# Mutations in an antibody Fv directed at a Microbacterium putative proteic killer suppression protein

Target sequence: MQLQFGDEELEHLAYETVSGADGWPAPLLRRYRRVLQMISAATSPADLEALLSLRVLSAPSGVASGATLRIDDEHRLRVSYPRVNSGAVAVIEAVEQD

Starting Fv, numbered sequentially along each chain: VH: QVQLVQSGAEVKKPGSSVKVSCKASGGILRRYNASWVRQAPGQGLEWMGWIIRRRGITNYAQKFQGRVIITADESSNTAYMELNSLKSEDTAVYYCAKINGIFNSSTQQVHNPVFWIWGQGTMVTVSS VL: DIVLTQTPLSLPVSLGDQASISCRSSQSLVDSNGITSLHWYLQKPGQSPKLLIYKLSNRESGVPDRFSGSGSGTDFTLKISRVEAEDLGVYFCSQGFKGPSITFGAGTKLELK

All structures and effects reported here were computed from a structural model and remain experimentally unverified.

## Trial 1

With arginine in place of both Asn100 and Gly101 in VH CDR-H3, the Fv was predicted to associate far less readily than the baseline (the best design so far). Asn100 had hydrogen-bonded to the backbone of target Gly6 and Glu93, and Gly101 had paired backbones with target Gly6 and Glu8. The variant could not be placed reliably, perhaps because this close approach left no room for long side chains.

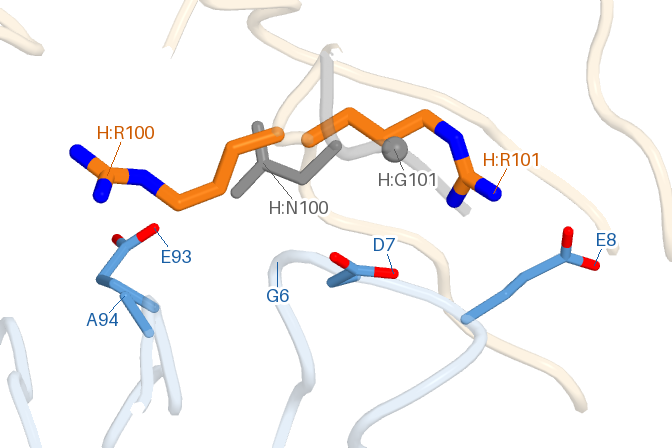
Arginine in place of VH Asn100 and Gly101 near target Gly6, Glu8 and Glu93, with old side chains gray, new ones orange and target residues blue. Each close-up shows one of several predicted models, with close polar atoms joined by dashes; some don't hold up in repeat predictions, and the text doesn't count them.

## Trial 2

Were lysine adopted in place of VH Leu29 and asparagine in place of VL Ser61, the model would have the target held more weakly. Lys29 formed a salt bridge with target Glu9 where leucine had made no steady contact, while Asn61, like serine, only grazed the target. These contacts did not explain the decline.

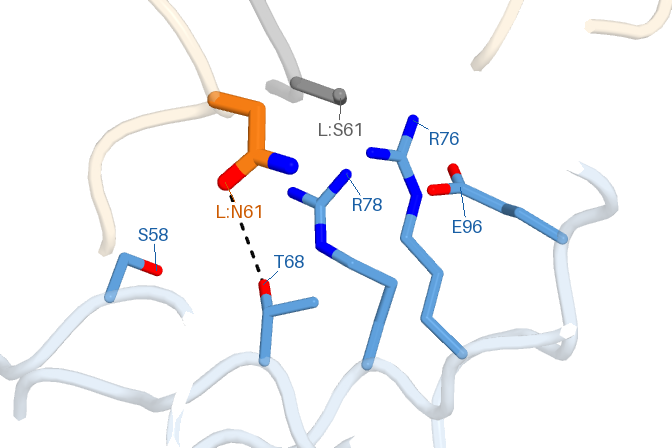
Asparagine in place of VL Ser61, near target Arg76, Arg78 and Glu96.

## Trial 3

The modelled interface with glutamate in place of VH Gln108 and Trp116 was plausibly less stable, and its geometry was uncertain. Gln108 had lacked a steady partner, but Trp116 had rested against target Glu93 and Ala94. Exchanging that ring for a carboxylate may have removed packing and repelled Glu93.

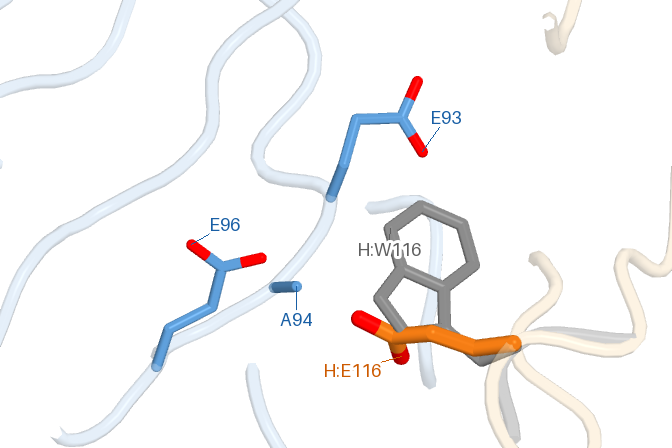
Glutamate in place of VH Trp116, overlaid on the earlier pose beside target Glu93, Ala94 and Glu96.

## Trial 4

Tyrosine in place of both VH Arg31 and VL Arg59 seemed to enhance predicted affinity, and both mutations entered the baseline. Tyr31 packed against helical target Glu9, which arginine had only brushed. Tyr59 gave up a backbone hydrogen bond to target Arg78 and made only light contact. Elsewhere, VH Leu29 packed against target Glu9, and VH Arg30 and Lys98 gained salt bridges to target Asp22 and Asp7, respectively, suggesting a better seat on the acidic surface.

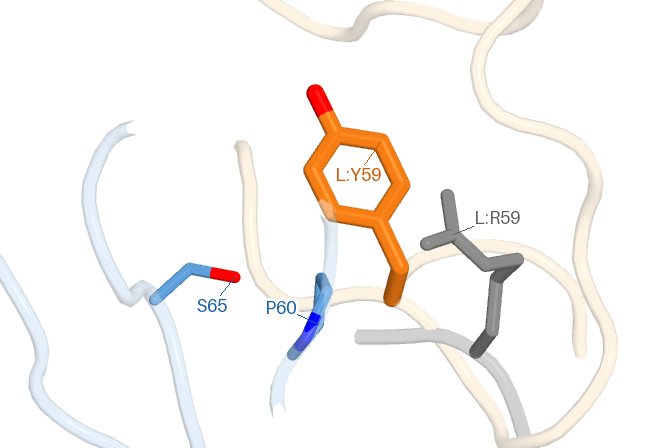
Tyrosine in place of VL Arg59, near target Pro60 and Ser65.

## Trial 5

The variant with isoleucine in place of VH Arg55 and glutamine in place of VH Trp116 was predicted to associate far less readily. Arg55 had formed a salt bridge with target Glu8, and Trp116 had lain against target Arg78 and Glu93. No dependable pose emerged, and losing either the charge or the ring could have been responsible.

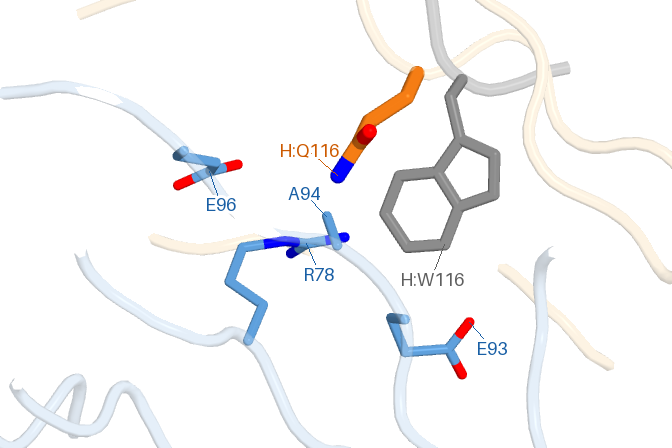
Glutamine in place of VH Trp116, near target Arg78, Glu93 and Ala94.

## Trial 6

With leucine in place of VL Val30 and arginine in place of VL Tyr59, a weaker hold on the target was expected. Neither residue at position 30 made steady contact. Arg59 recovered its backbone hydrogen bond to target Arg78, but VH CDR-H1 lost interactions with target Glu9, Asp22 and Trp24. This hinted that Tyr59 had contributed to the earlier gain, although the reversal was not tested alone.

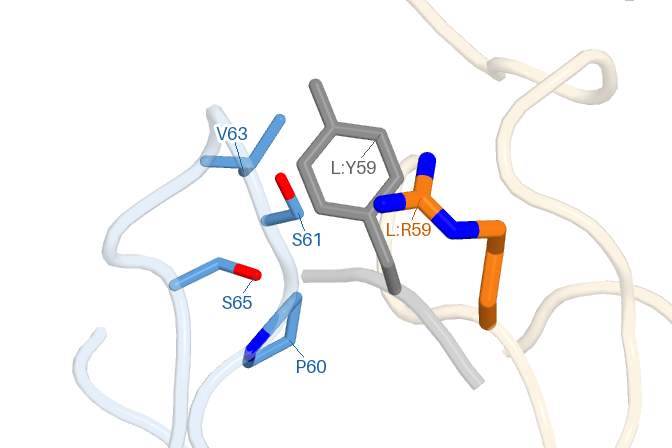
Arginine in place of VL Tyr59, near target Pro60 and Ser65.

## Trial 7

Valine in place of VH Ile28 and serine in place of VL Asn33 gave a modelled interface that was plausibly less stable. Val28 stayed against target Trp24 but traded target Val95 for Leu28 and His75. Ser33 lost the backbone pairing with target Asn85, so the shorter side chains may have shifted both loops.

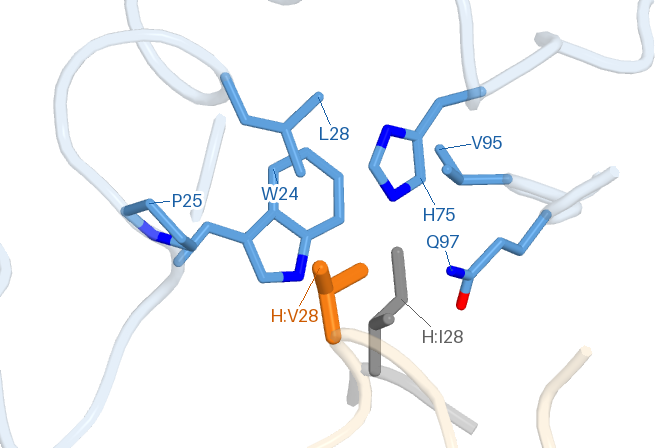
Valine in place of VH Ile28, near target Trp24, Leu28, His75 and Val95.

## Trial 8

Threonine in place of VH Tyr31 and tyrosine in place of VL Ser57 appeared to diminish predicted affinity. Tyr57 reached target Arg83 and formed a backbone hydrogen bond with target Ser65, which serine had only skimmed. However, the small Thr31 no longer packed against target Glu9, and the salt bridge from VH Arg30 to target Asp22 disappeared, losses that may have outweighed the gains.

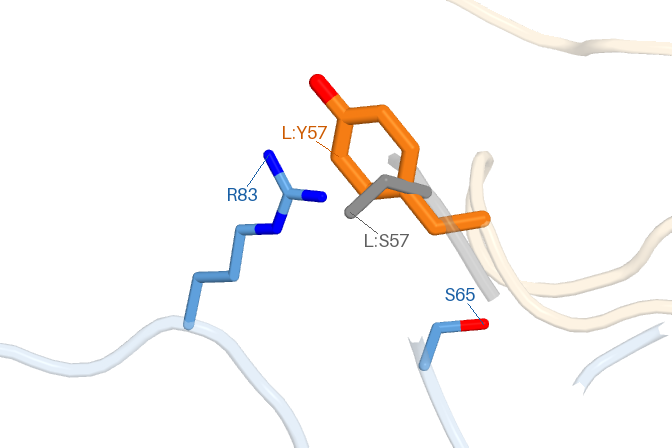
Tyrosine in place of VL Ser57, near target Ser65 and Arg83.

## Trial 9

The variant with aspartate in place of VL Ile35 and asparagine in place of VL Ser57 was predicted to associate about as readily as the baseline, which was retained. Asp35 kept the packing on target Pro82 but not Val84, and position 57 remained peripheral. New VH Ile102 contacts with target Gln4 and Val91 may have offset lost VH salt bridges to target Asp22.

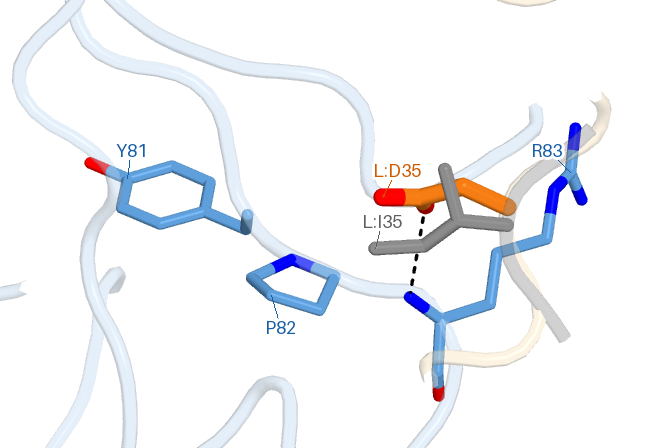
Aspartate in place of VL Ile35 near target Tyr81, Pro82 and Arg83, with the earlier Fv overlaid on the new pose.

## Trial 10

Adopting isoleucine in place of VH Val110 and serine in place of VL Lys98 was expected to hold the target more tightly, and this variant became the baseline. Neither CDR3 position touched the target steadily before or after. VH Asn100 gained packing on target Gly6 while other packing was lost, leaving no clear explanation in the contacts.

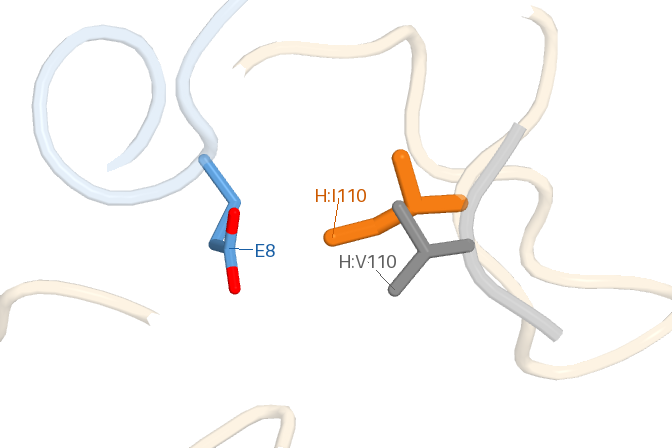
Isoleucine in place of VH Val110, shown with target Glu8.

## Trial 11

After threonine was put in place of VH Ile28 and methionine in place of VL Gly34, the modelled interface was plausibly far less stable. The polar Thr28 hydrogen-bonded to target Trp24 but lost the hydrophobic contact with target Val95. Met34, like glycine, scarcely met the target, yet neighbouring VL Ser32 and Asn33 lost their hydrogen bonds to target Asn85, suggesting a disturbed CDR-L1.

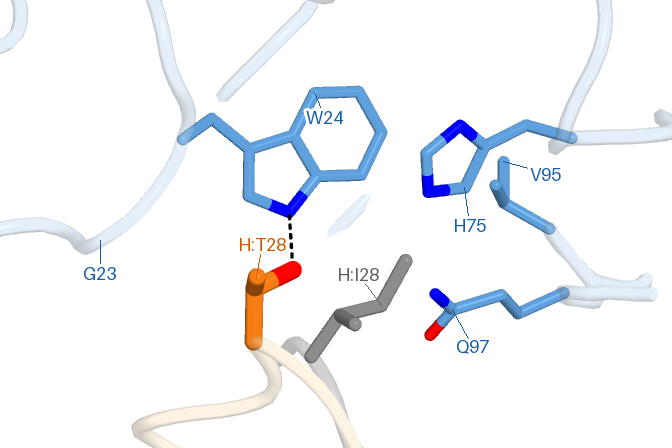
Threonine in place of VH Ile28, near target Trp24, His75 and Val95.

## Trial 12

Asparagine in place of VH Phe103 and tyrosine in place of VL Ser57 seemed to reduce predicted affinity. Asn103 packed on target Gly6, whereas phenylalanine had only grazed target Glu8, and Tyr57 again reached target Arg83. The cost may have lain elsewhere, since VH Arg54 and Lys98 lost their salt bridges to target Asp22 and Asp7, respectively.

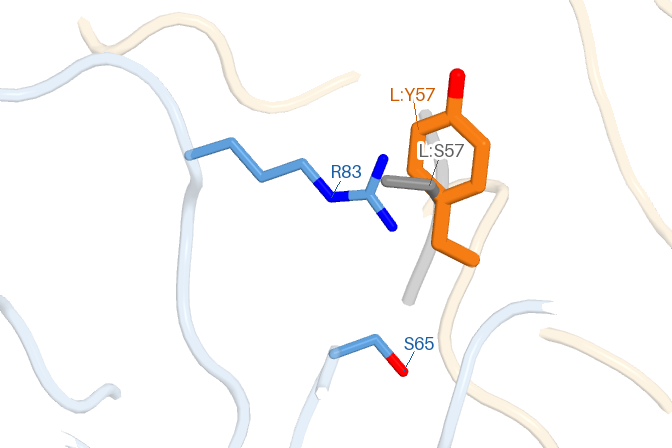
Tyrosine in place of VL Ser57, beside target Ser65 and Arg83.

## Trial 13

The variant with glutamate in place of VH Lys98 and lysine in place of VH Trp116 was predicted to associate far less readily, with no trustworthy pose. Reversing the charge at position 98 probably turned the salt bridge with target Asp7 into repulsion. Lysine also lacked the broad face that Trp116 had presented to target Glu93.

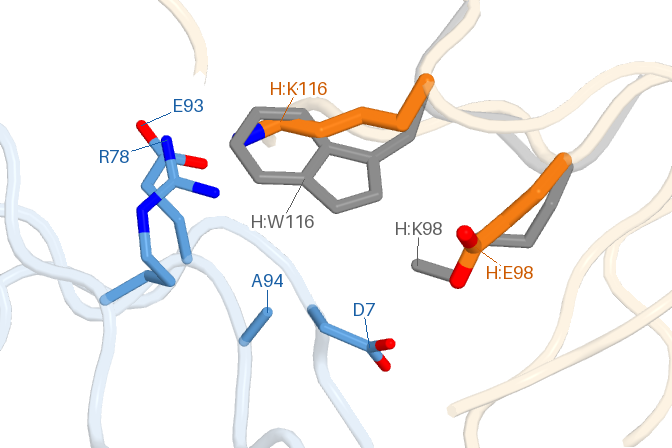
Glutamate in place of VH Lys98 and lysine in place of VH Trp116, overlaid on the earlier pose near target Asp7 and Glu93.

## Trial 14

Were serine adopted in place of VH Arg30 and isoleucine in place of VL Gly34, the predicted hold would be far weaker. Ser30 hydrogen-bonded to the backbone of target Asp22 but lost arginine's packing on target Ala21. Ile34 remained marginal, and VL Ser32 lost its bond to target Asn85, again suggesting that bulk at position 34 disturbed the loop.

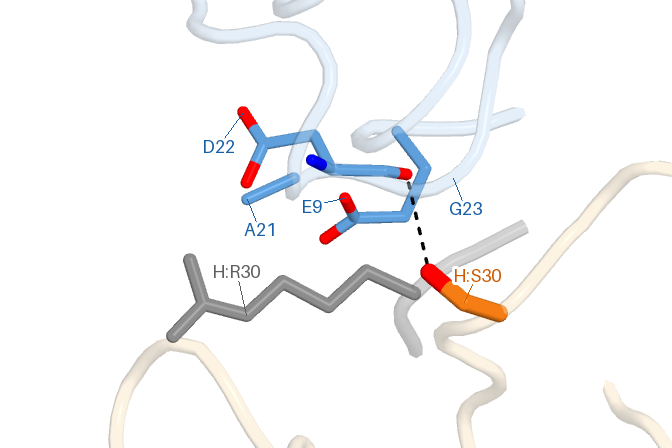
Serine in place of VH Arg30, near target Ala21 and Asp22.

## Trial 15

With threonine in place of VH Gln109 and glutamine in place of VL Ser61, the modelled interface was plausibly more stable, and both mutations were carried forward. Position 109 remained without steady contact. Gln61 lightly touched a wider patch than serine, including target Arg55, Leu57 and Glu96. The benefit may have been indirect, as VH Leu29, Arg55 and Trp116 gained packing on target Leu10, Glu8 and Arg78, respectively.

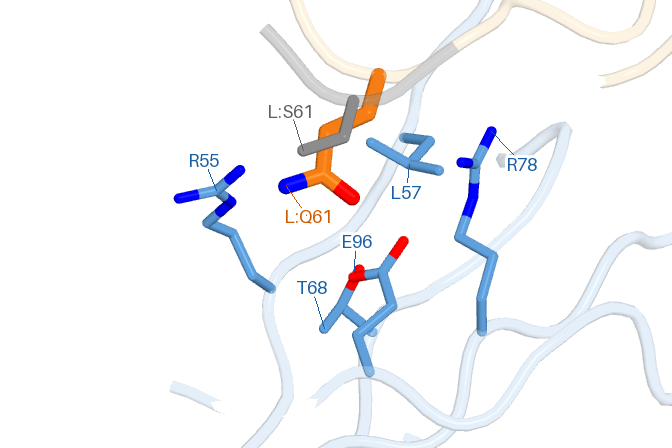
Glutamine in place of VL Ser61, near target Arg55, Leu57, Arg78 and Glu96.

## Trial 16

Tyrosine in place of VH Arg55 and lysine in place of VL Gly34 seemed to diminish predicted affinity sharply. The neutral Tyr55 lost both the salt bridge and the packing with target Glu8, while Lys34 merely brushed target Arg83. VH CDR-H1 also lost contacts with target Glu9, Trp24 and Val95, and either mutation could have unsettled the fit.

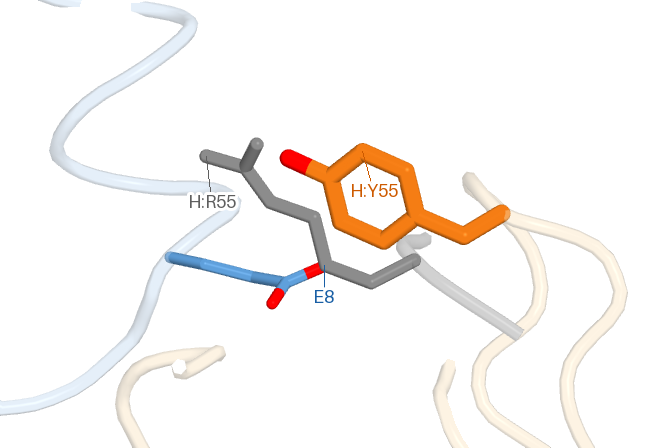
Tyrosine in place of VH Arg55, near target Glu8.

## Trial 17

The variant with glutamine in place of VH Arg30 and tyrosine in place of VH Lys98 was predicted to associate far less readily. Gln30 still packed against target Asp22, and Tyr98 hydrogen-bonded to target Asp7, but both salt bridges were gone. Neutral contacts apparently substituted poorly for charge pairing on these acidic loops.

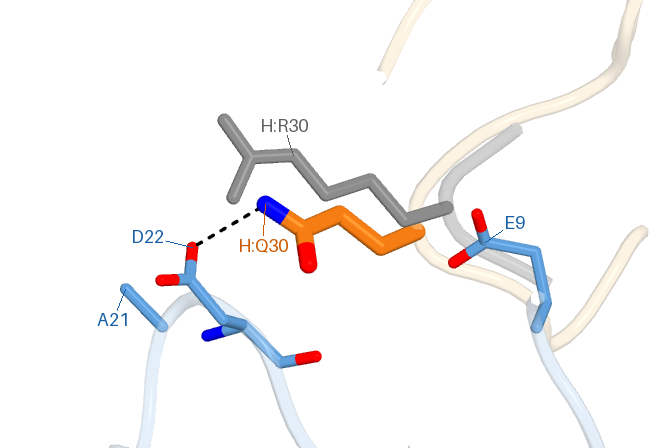
Glutamine in place of VH Arg30, near target Glu9, Ala21 and Asp22.

## Final design and target preferences

The best design came from trial 15 and carried Tyr31, Thr109 and Ile110 in VH, with Tyr59, Gln61 and Ser98 in VL. It was predicted to bind far better than the starting Fv, through a confidently modelled interface.

Final sequence: VH: QVQLVQSGAEVKKPGSSVKVSCKASGGILRYYNASWVRQAPGQGLEWMGWIIRRRGITNYAQKFQGRVIITADESSNTAYMELNSLKSEDTAVYYCAKINGIFNSSTQTIHNPVFWIWGQGTMVTVSS VL: DIVLTQTPLSLPVSLGDQASISCRSSQSLVDSNGITSLHWYLQKPGQSPKLLIYKLSNYEQGVPDRFSGSGSGTDFTLKISRVEAEDLGVYFCSQGFSGPSITFGAGTKLELK

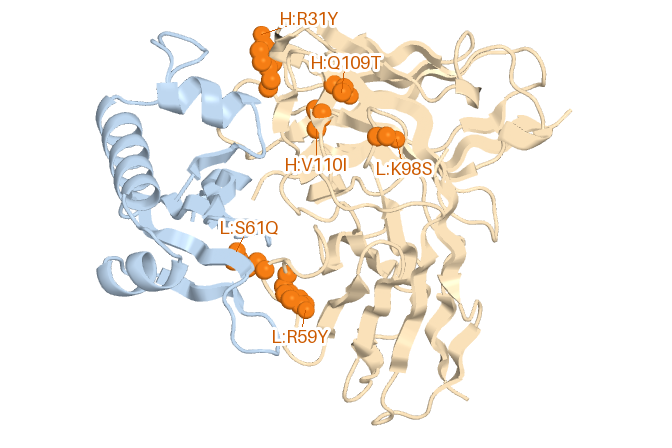
The final complex, with the target pale blue, the Fv pale orange and side chains differing from the start shown as orange spheres.

Because mutations were paired, individual contributions remained inferences. The predictions favored positive side chains at VH 30, 54, 55 and 98, facing target Asp7, Glu8, Glu9 and Asp22. They also favored isoleucine at VH 28 against target Trp24 and Val95, leucine and tyrosine at VH 29 and 31 against the Glu9 helix, and tryptophan at VH 116 over target Arg78 and Glu93. Compact VH Asn100 and Gly101 suited the close approach to target Gly6.

In VL, the predictions favored tyrosine at 59 against target Ala59 and Pro60, and glycine at 34 beside the backbone bonds to target Asn85. Lys55 and Glu60, never varied, paired with target Glu93 and Arg78, respectively. The changes to avoid, on this computed evidence, were removing positive charge at VH 30, 55 or 98, shortening VH Ile28, replacing VH Trp116 with a polar residue, and adding bulk at VH 100 and 101 or VL 34.